# Shaping a nanobody against a DUF3846 protein

The target is a DUF3846 domain-containing protein, possibly just one domain of it. Its binding site spans strands, helices and loops, mixing acidic and hydrophobic side chains.

Target sequence: MAEIIKTDGTRQPVQPANGTDFKLEEMQAIVGGDIELVFLNDTEIMVVNEEGKVHGLKHNPTATRIFKENHPSLSDYIVGDVLVCKEEQIK

Starting nanobody: EVQLVESGGGVVQPGGSLRLSCAASGSISRILQMAWYRQAPGKQRELVALITRSGSSDSADSVKGRFTISRVNAKDTVYLQMNSLRPEDTALYYCYMRMISESEIRSYWGQGTLVTVSS

Computed backbone of the complex, before any changes:
């Protein structure tokens, strides 16, 4: 159960092209650049653009809320479109 | 070939401190994710602490306030500072990293470093 979470708040279901795991190119296309992997919890990962703030990408309120729900003590925020997926879907 | 080399484990009395380190060696491209896990005898491996590229970090509730993960800027080294150690912290501690190698993501685990907290 994987989703693209866009900066406008839409959540688009997505599956890896090979059926099992997302490849680097797929994740780069989703976030629009180089990626960083951020644990949400024991089973889920958020894939974000590692230079999104430097490149001035839009704040992602929905992704930021999900991030803070899993890490309430952190003051960070998420920008750009992101991918949320299970840890096992990233090889 | 990439290898993760952990160090800093050992035997310590309750209330003591240890600092674990993990260095990645070999043909390293770009590190995407870094964390420490631990596994006590008869228990499942659990996430202990994580750190993001921006330096934001978090730790499991069981060690919050006592363990701190950190990284050295621009280095492939991550640390786990362990303070106020308790017998229940006894476990094999593993460094975990995901990296890009030749346009592919690969996961690496260290061999583990044993921490024993004995009264």
């Amino acid at each position: 159960m994987a989703e693209i979470i866009k900066t406008d708040g839409t959540r688009q279901p997505v599956q890896p092209a090979n059926g099992t795991d997302f490849k680097l190119e797929e994740m780069q296309a989703i976030v629009g650049g180089d990626i960083e992997l951020v644990f949400l919890n024991d089973t889920e990962i958020m894939v974000v653009n590692e230079e999104g703030k430097v490149h001035g990408l839009k704040h992602n309120p929905t992704a930021t809320r999900i991030f803070k729900e899993n890490h309430p003590s952190l003051s960070d925020y998420i920008v750009g479109d992101v991918l949320v997926c299970k840890e096992e879907q990233i090889k | 070939e990439v290898q993760l080399v952990e160090s800093g484990g050992g035997v310590v009395q309750p209330g003591g401190s240890l600092r674990l380190s993990c260095a990645a060696s070999g043909s390293i491209s770009r590190i995407l994710q870094m964390a420490w896990y631990r596994q006590a005898p008869g228990k499942q491996r659990e996430l202990v602490a994580l750190i993001t590229r921006s330096g934001s970090s978090d730790s499991a509730d069981s060690v919050k306030g006592r363990f701190t993960i950190s990284r050295v800027n621009a280095k492939d080294t991550v640390y786990l500072q362990m303070n106020s150690l308790r017998p229940e912290d006894t476990a094999l501690y593993y460094c975990y990293m995901r990296m890009i190698s030749e346009s592919e993501i690969r996961s690496y685990w260290g061999q583990g470093t044993l921490v024993t907290v004995s009264s």

Numbering runs sequentially along each chain, without an antibody scheme. Every structure here, like every gain, loss or tie, is computed rather than measured.

## CDR2 and the acidic patch

The first design changes binder Ser54 and Ser56 to Arg. Ser54 only grazes target Glu36 and Asp76, while Ser56 hydrogen-bonds to that aspartate. Following these replacements, the modelled complex is about equally stable, so the starting design stays. Arg54 forms a salt bridge with target Glu51, and Arg56 with Glu36 and Asp76. Binder Leu32 and Arg53 lose backbone hydrogen bonds, however, which may cancel the gain.

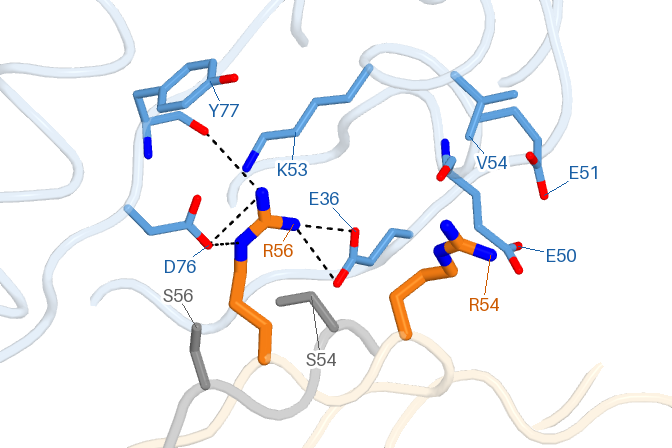
Ser54 and Ser56 to Arg near target Glu36, Glu51 and Asp76, with old side chains gray, new ones orange and target residues blue. In every panel, a dashed line is a polar contact in that particular model; the text follows the consensus of the predictions, so the two can differ.

The next design repeats both replacements and adds Arg53 to Ser, removing a side chain that lies against target Glu36 and pairs with Glu50. The combination is expected to raise affinity and becomes the best design so far. Ser53 hydrogen-bonds to target Glu50, while Arg56 bridges Glu36 and Asp76 and bonds to the Tyr77 backbone. Only position 53 separates this design from the previous one, so a small residue there probably accommodates the neighbouring arginines better.

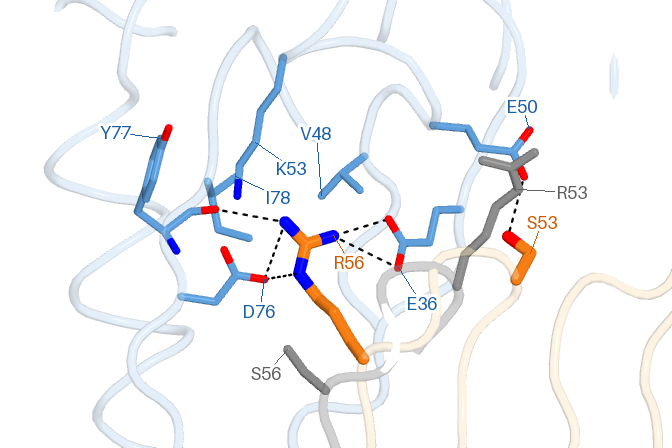
Arg53 to Ser and Ser56 to Arg, with target Glu36, Glu50, Asp76 and Tyr77.

## CDR2 and CDR3 across the site

Binder Thr52 goes to Ile, together with Arg98 to Phe. Thr52 hydrogen-bonds to target Glu36; Arg98 pairs with target Glu87 and bonds to the backbone there and at Ile90 and Lys91. Predicted binding is severely impaired, and no reliable pose emerges. Neither new side chain can make those polar bonds, a plausible cause, though the blame cannot be divided.

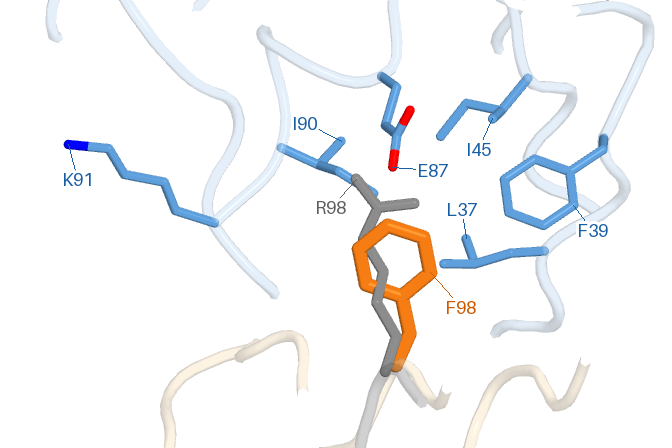
Arg98 to Phe, with target Glu87, Ile90 and Lys91.

Binder Ser103, which only brushes target Leu24, becomes Gln. The modelled complex is about as stable as before, and Ser stays. Gln is just as loosely engaged, suggesting a peripheral position.

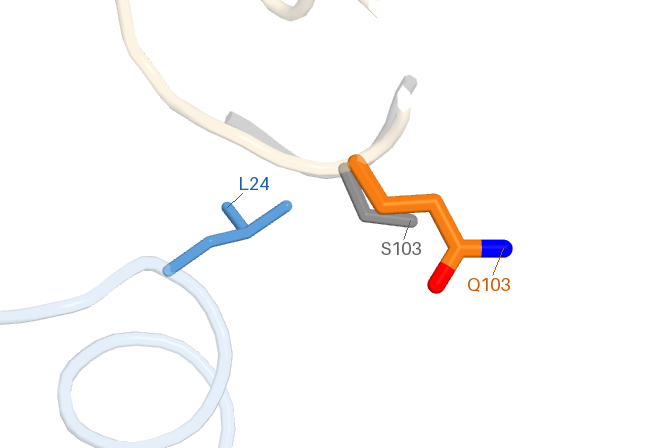
Ser103 to Gln beside target Leu24.

Binder Arg54, resting against target Glu36 and Glu50, returns to Ser. This is expected to lower affinity, so Arg remains. Serine gains a hydrogen bond to target Glu36, but apparently that cannot replace a long, positive side chain among carboxylates.

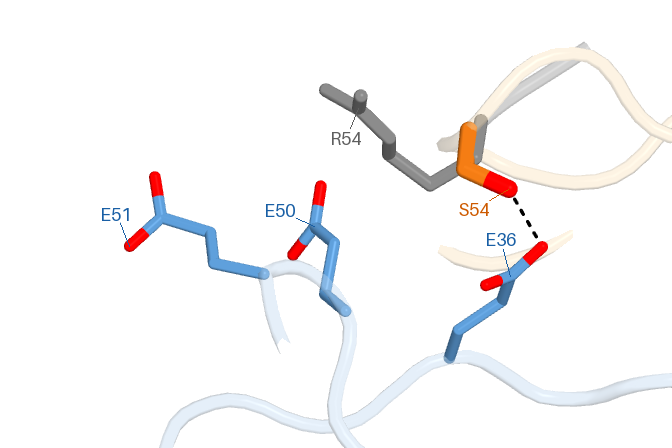
Arg54 to Ser, with target Glu36, Glu50 and Glu51.

Next comes binder Ser53 to Asp, replacing the hydroxyl that bonds to target Glu50. Predicted binding is greatly impaired. Asp53 sits close to target Glu36 and Glu50, making charge repulsion the likely cause, and binder Arg30 also loses its salt bridge to target Asp34.

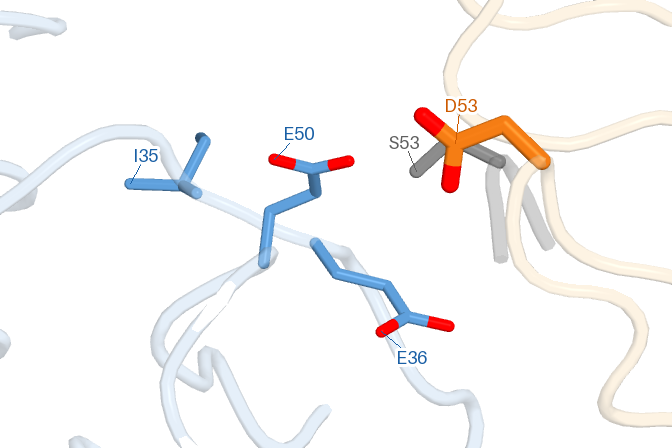
Ser53 to Asp, with target Ile35, Glu36 and Glu50.

Binder Thr52, which bonds to target Glu36 and leans on Val38, is trimmed to Ser. Following this replacement, the modelled complex is more stable, giving a new best design so far. Ser52 keeps the hydrogen bond and gives up the Val38 contact. No new interaction explains the gain; perhaps the hydroxyl fits more easily without the methyl group.

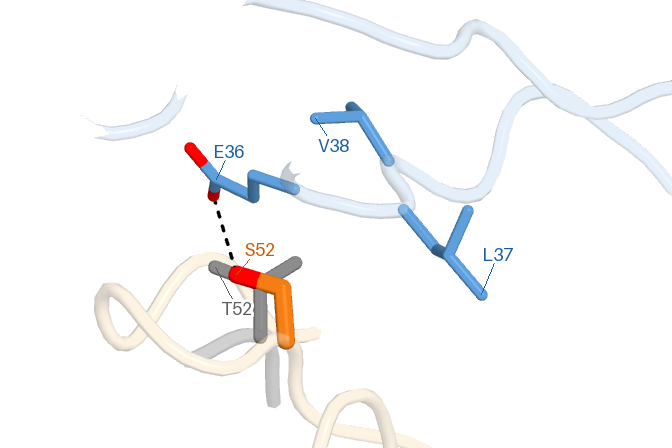
Thr52 to Ser, with target Glu36, Leu37 and Val38.

In CDR3, Ser107, barely in reach of target Lys91, becomes Asp. The replacement is expected to lower affinity and is dropped. The carboxylate lands near target Glu87, which probably repels it, and binder Arg98 loses its bond to the target's Lys91 backbone.

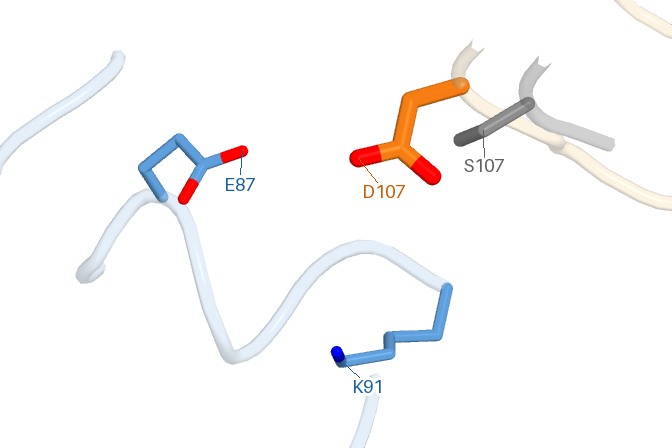
Ser107 to Asp, with target Glu87 and Lys91.

Binder Ser53 to Asp now comes with Ser103 to Lys; the first serine bonds to target Glu50 and the second skims Leu24. Predicted binding is sharply impaired. Neither new residue makes much contact, and binder Arg30 again lets go of target Asp34. Given its earlier effect alone, Asp53 is the likelier culprit.

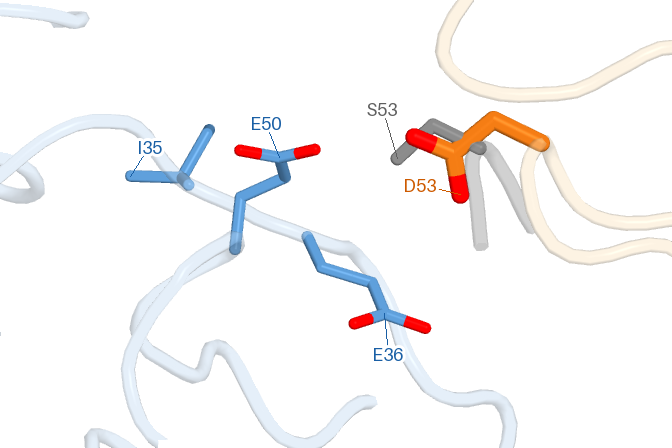
Ser53 to Asp beside target Glu36 and Glu50.

## The rim near target His71 and Leu24

Binder Asp58, hydrogen-bonded to target His71, becomes Phe, while Ser103, at the fringe of target Leu24, becomes Gly. The modelled complex is more stable, and both replacements carry forward. Phe58 lies against target Phe39, Asn41, Asp42 and His71, whereas Gly103 remains marginal. The broader aromatic contact is a plausible reason, but neither replacement is tested alone.

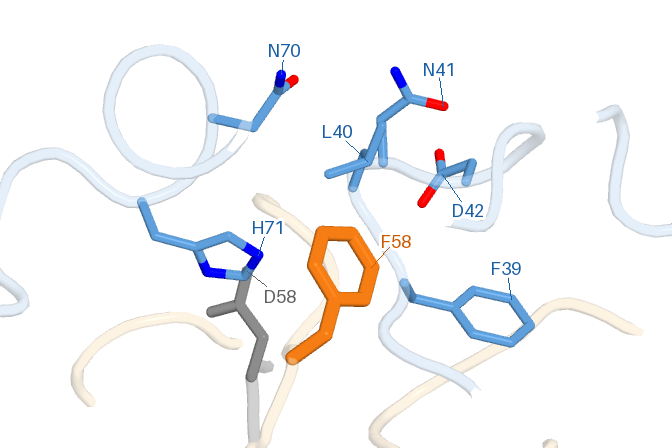
Asp58 to Phe, with target Phe39, Asn41, Asp42 and His71.

Binder Ser57, which scarcely meets target His71, changes to Ile. This is expected to raise affinity and joins the best design so far. Ile57 only grazes target Leu74, so its own contacts do not explain the result. Small adjustments elsewhere may matter: binder Gln33 moves from target Phe39 to Leu37, Ile105 reaches target Met27, and Arg98 bonds to the target's Lys91 backbone, although Phe58 loses some packing.

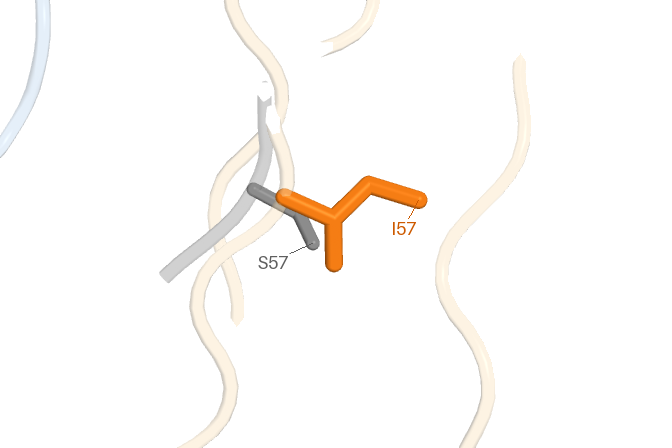
Ser57 to Ile, with no target residue near enough to draw.

Binder Ile100, packed against target Leu24, is shortened to Val. Predicted binding is essentially preserved, and Ile stays. Valine still reaches that leucine, so either aliphatic side chain seems sufficient.

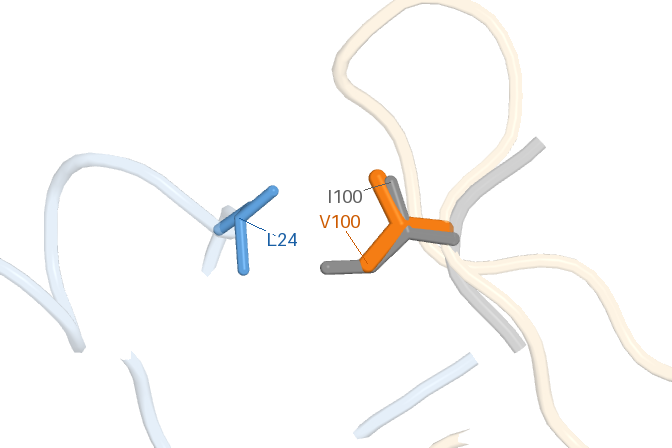
Ile100 to Val against target Leu24.

## Around the target's Ile35 to Phe39 strand

Binder Ser53, the hydrogen-bond partner of target Glu50, becomes Thr. Following this replacement, the modelled complex is less stable. Threonine has a hydroxyl too, yet loses the bond and hardly engages the target. Its branching may prevent the orientation that serine adopts.

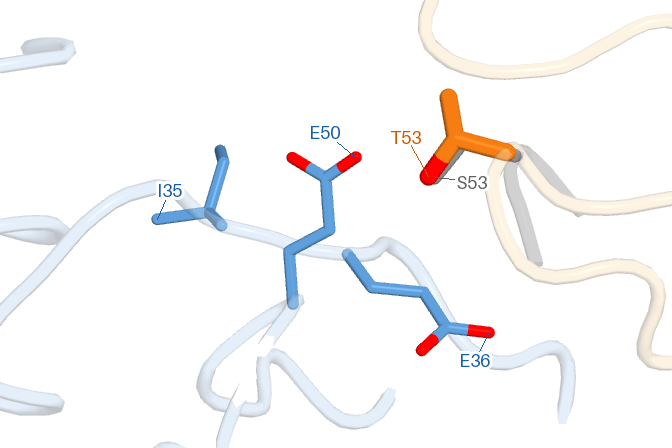
Ser53 to Thr, with target Ile35, Glu36 and Glu50.

Another design combines binder Arg54 to His with Ile105 to Glu. Arg54 lies along target Glu36 and Glu50, and Ile105 sits among target Leu24, Met27 and Ile90. The pair is expected to lower affinity greatly, and the binder cannot be placed with confidence. Losing positive charge at the acidic patch and pushing a carboxylate into hydrophobic surroundings could each contribute.

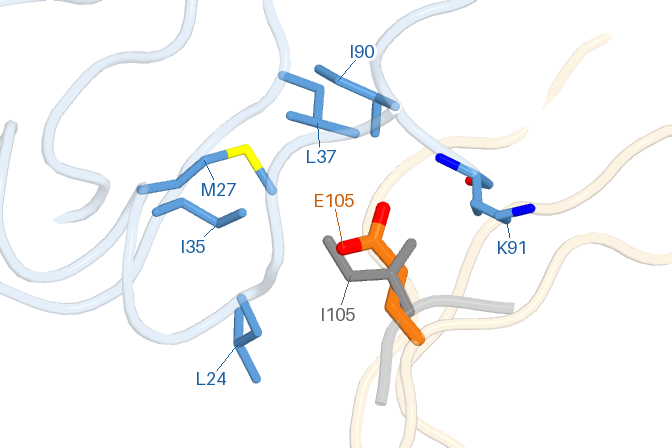
Ile105 to Glu, laid onto the earlier design's pose, with target Leu24, Met27 and Ile90.

Binder Arg30 to Gln, Arg56 to Pro and Phe58 to Met arrive together. Arg30 forms salt bridges with target Asp34 and Glu50, Arg56 does so with Glu36 and Asp76, and Phe58 contacts target Phe39. Predicted binding is heavily impaired, and the pose shifts. Gln30 bonds to the target's Ile35 backbone, Pro56 meets target His71 and Leu74, and Met58 touches target Phe39 and Asn41. The lost salt bridges probably matter, and proline may distort the loop, but the effects are inseparable.

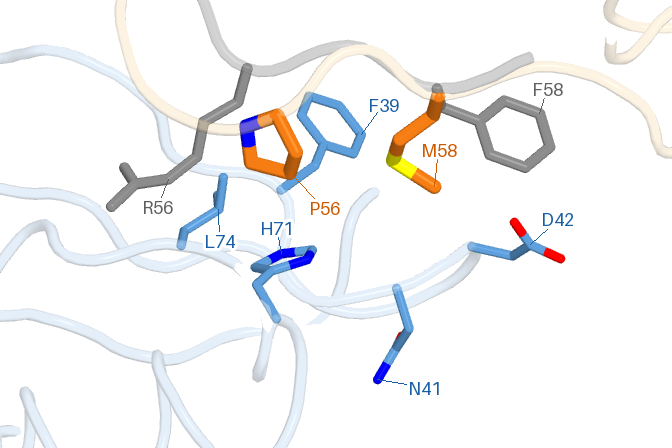
Arg56 to Pro and Phe58 to Met near target Phe39, Asn41, His71 and Leu74, with the old binder laid onto the new pose.

Binder Leu32, nestled against target Ile35 and Leu37, becomes Tyr, and Ser52, bonded to target Glu36, becomes Arg. The complex is predicted to be far less stable, with no trustworthy pose to inspect. Both side chains grow, so either might crowd the strand.

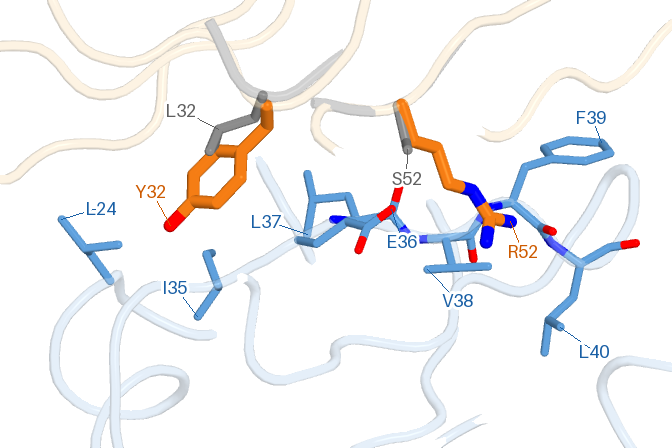
Leu32 to Tyr and Ser52 to Arg, laid onto the earlier design's pose, with target Ile35, Glu36 and Leu37.

Binder Gln33, resting on target Leu37, is shortened to Asn. This is expected to leave affinity about intact, so Gln stays. Asn33 adds a hydrogen bond to that leucine's backbone, and binder Phe58 packs more widely. These gains are perhaps offset as binder Arg98 and Ile105 lose their respective contacts with target Lys91 and Met27.

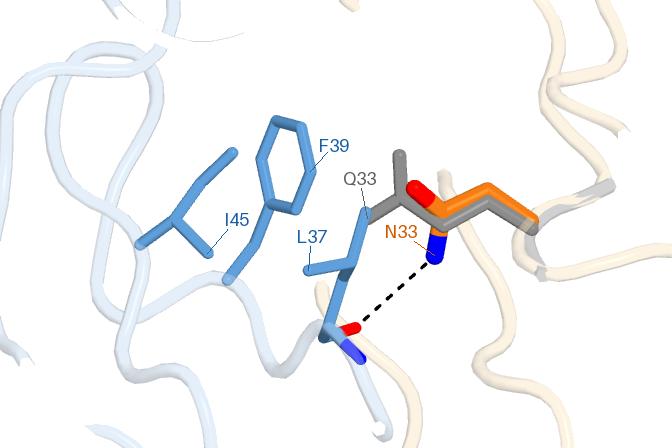
Gln33 to Asn, with target Leu37, Phe39 and Ile45.

## The whole interface

The best design overall carries Thr52 to Ser, Arg53 to Ser, Ser54 to Arg, Ser56 to Arg, Ser57 to Ile, Asp58 to Phe and Ser103 to Gly. It is predicted to bind far better than the start, with a confidently modelled interface.

Final sequence: EVQLVESGGGVVQPGGSLRLSCAASGSISRILQMAWYRQAPGKQRELVALISSRGRIFSADSVKGRFTISRVNAKDTVYLQMNSLRPEDTALYYCYMRMISEGEIRSYWGQGTLVTVSS

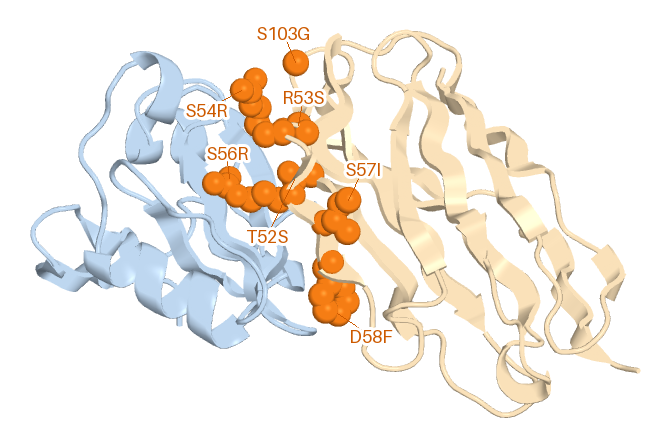
The final complex, with the target pale blue, the binder pale orange and side chains that differ from the start as orange spheres.

The predictions favor a binder that meets the target's acids with positive charge. Binder Arg30, Arg54 and Arg56 face the patch formed by target Asp34, Glu36, Glu50 and Asp76, while binder Arg98 holds target Glu87 and the nearby backbone. Of these arginines, only Arg54 is tested alone. Placement matters too, since binder positions 52 and 53 do best with small, unbranched serines that bond to target Glu36 and Glu50.

The modelled hydrophobic contacts put binder Leu32 on target Ile35 and Leu37, and binder Leu47, Leu50 and Phe58 around target Phe39. Binder Ile100 and Ile105 cover target Leu24, with Val serving about equally at 100. Ile is also favored at binder position 57, for unclear reasons, while 33 and 103 allow some variation.

The predictions argue against Asp at binder positions 53 and 107, near target carboxylates, and against even Thr at 53. More tentatively, because those replacements come in combinations, they discourage removing the salt-bridging arginines, putting Glu at 105, or adding bulk at 32 and 52.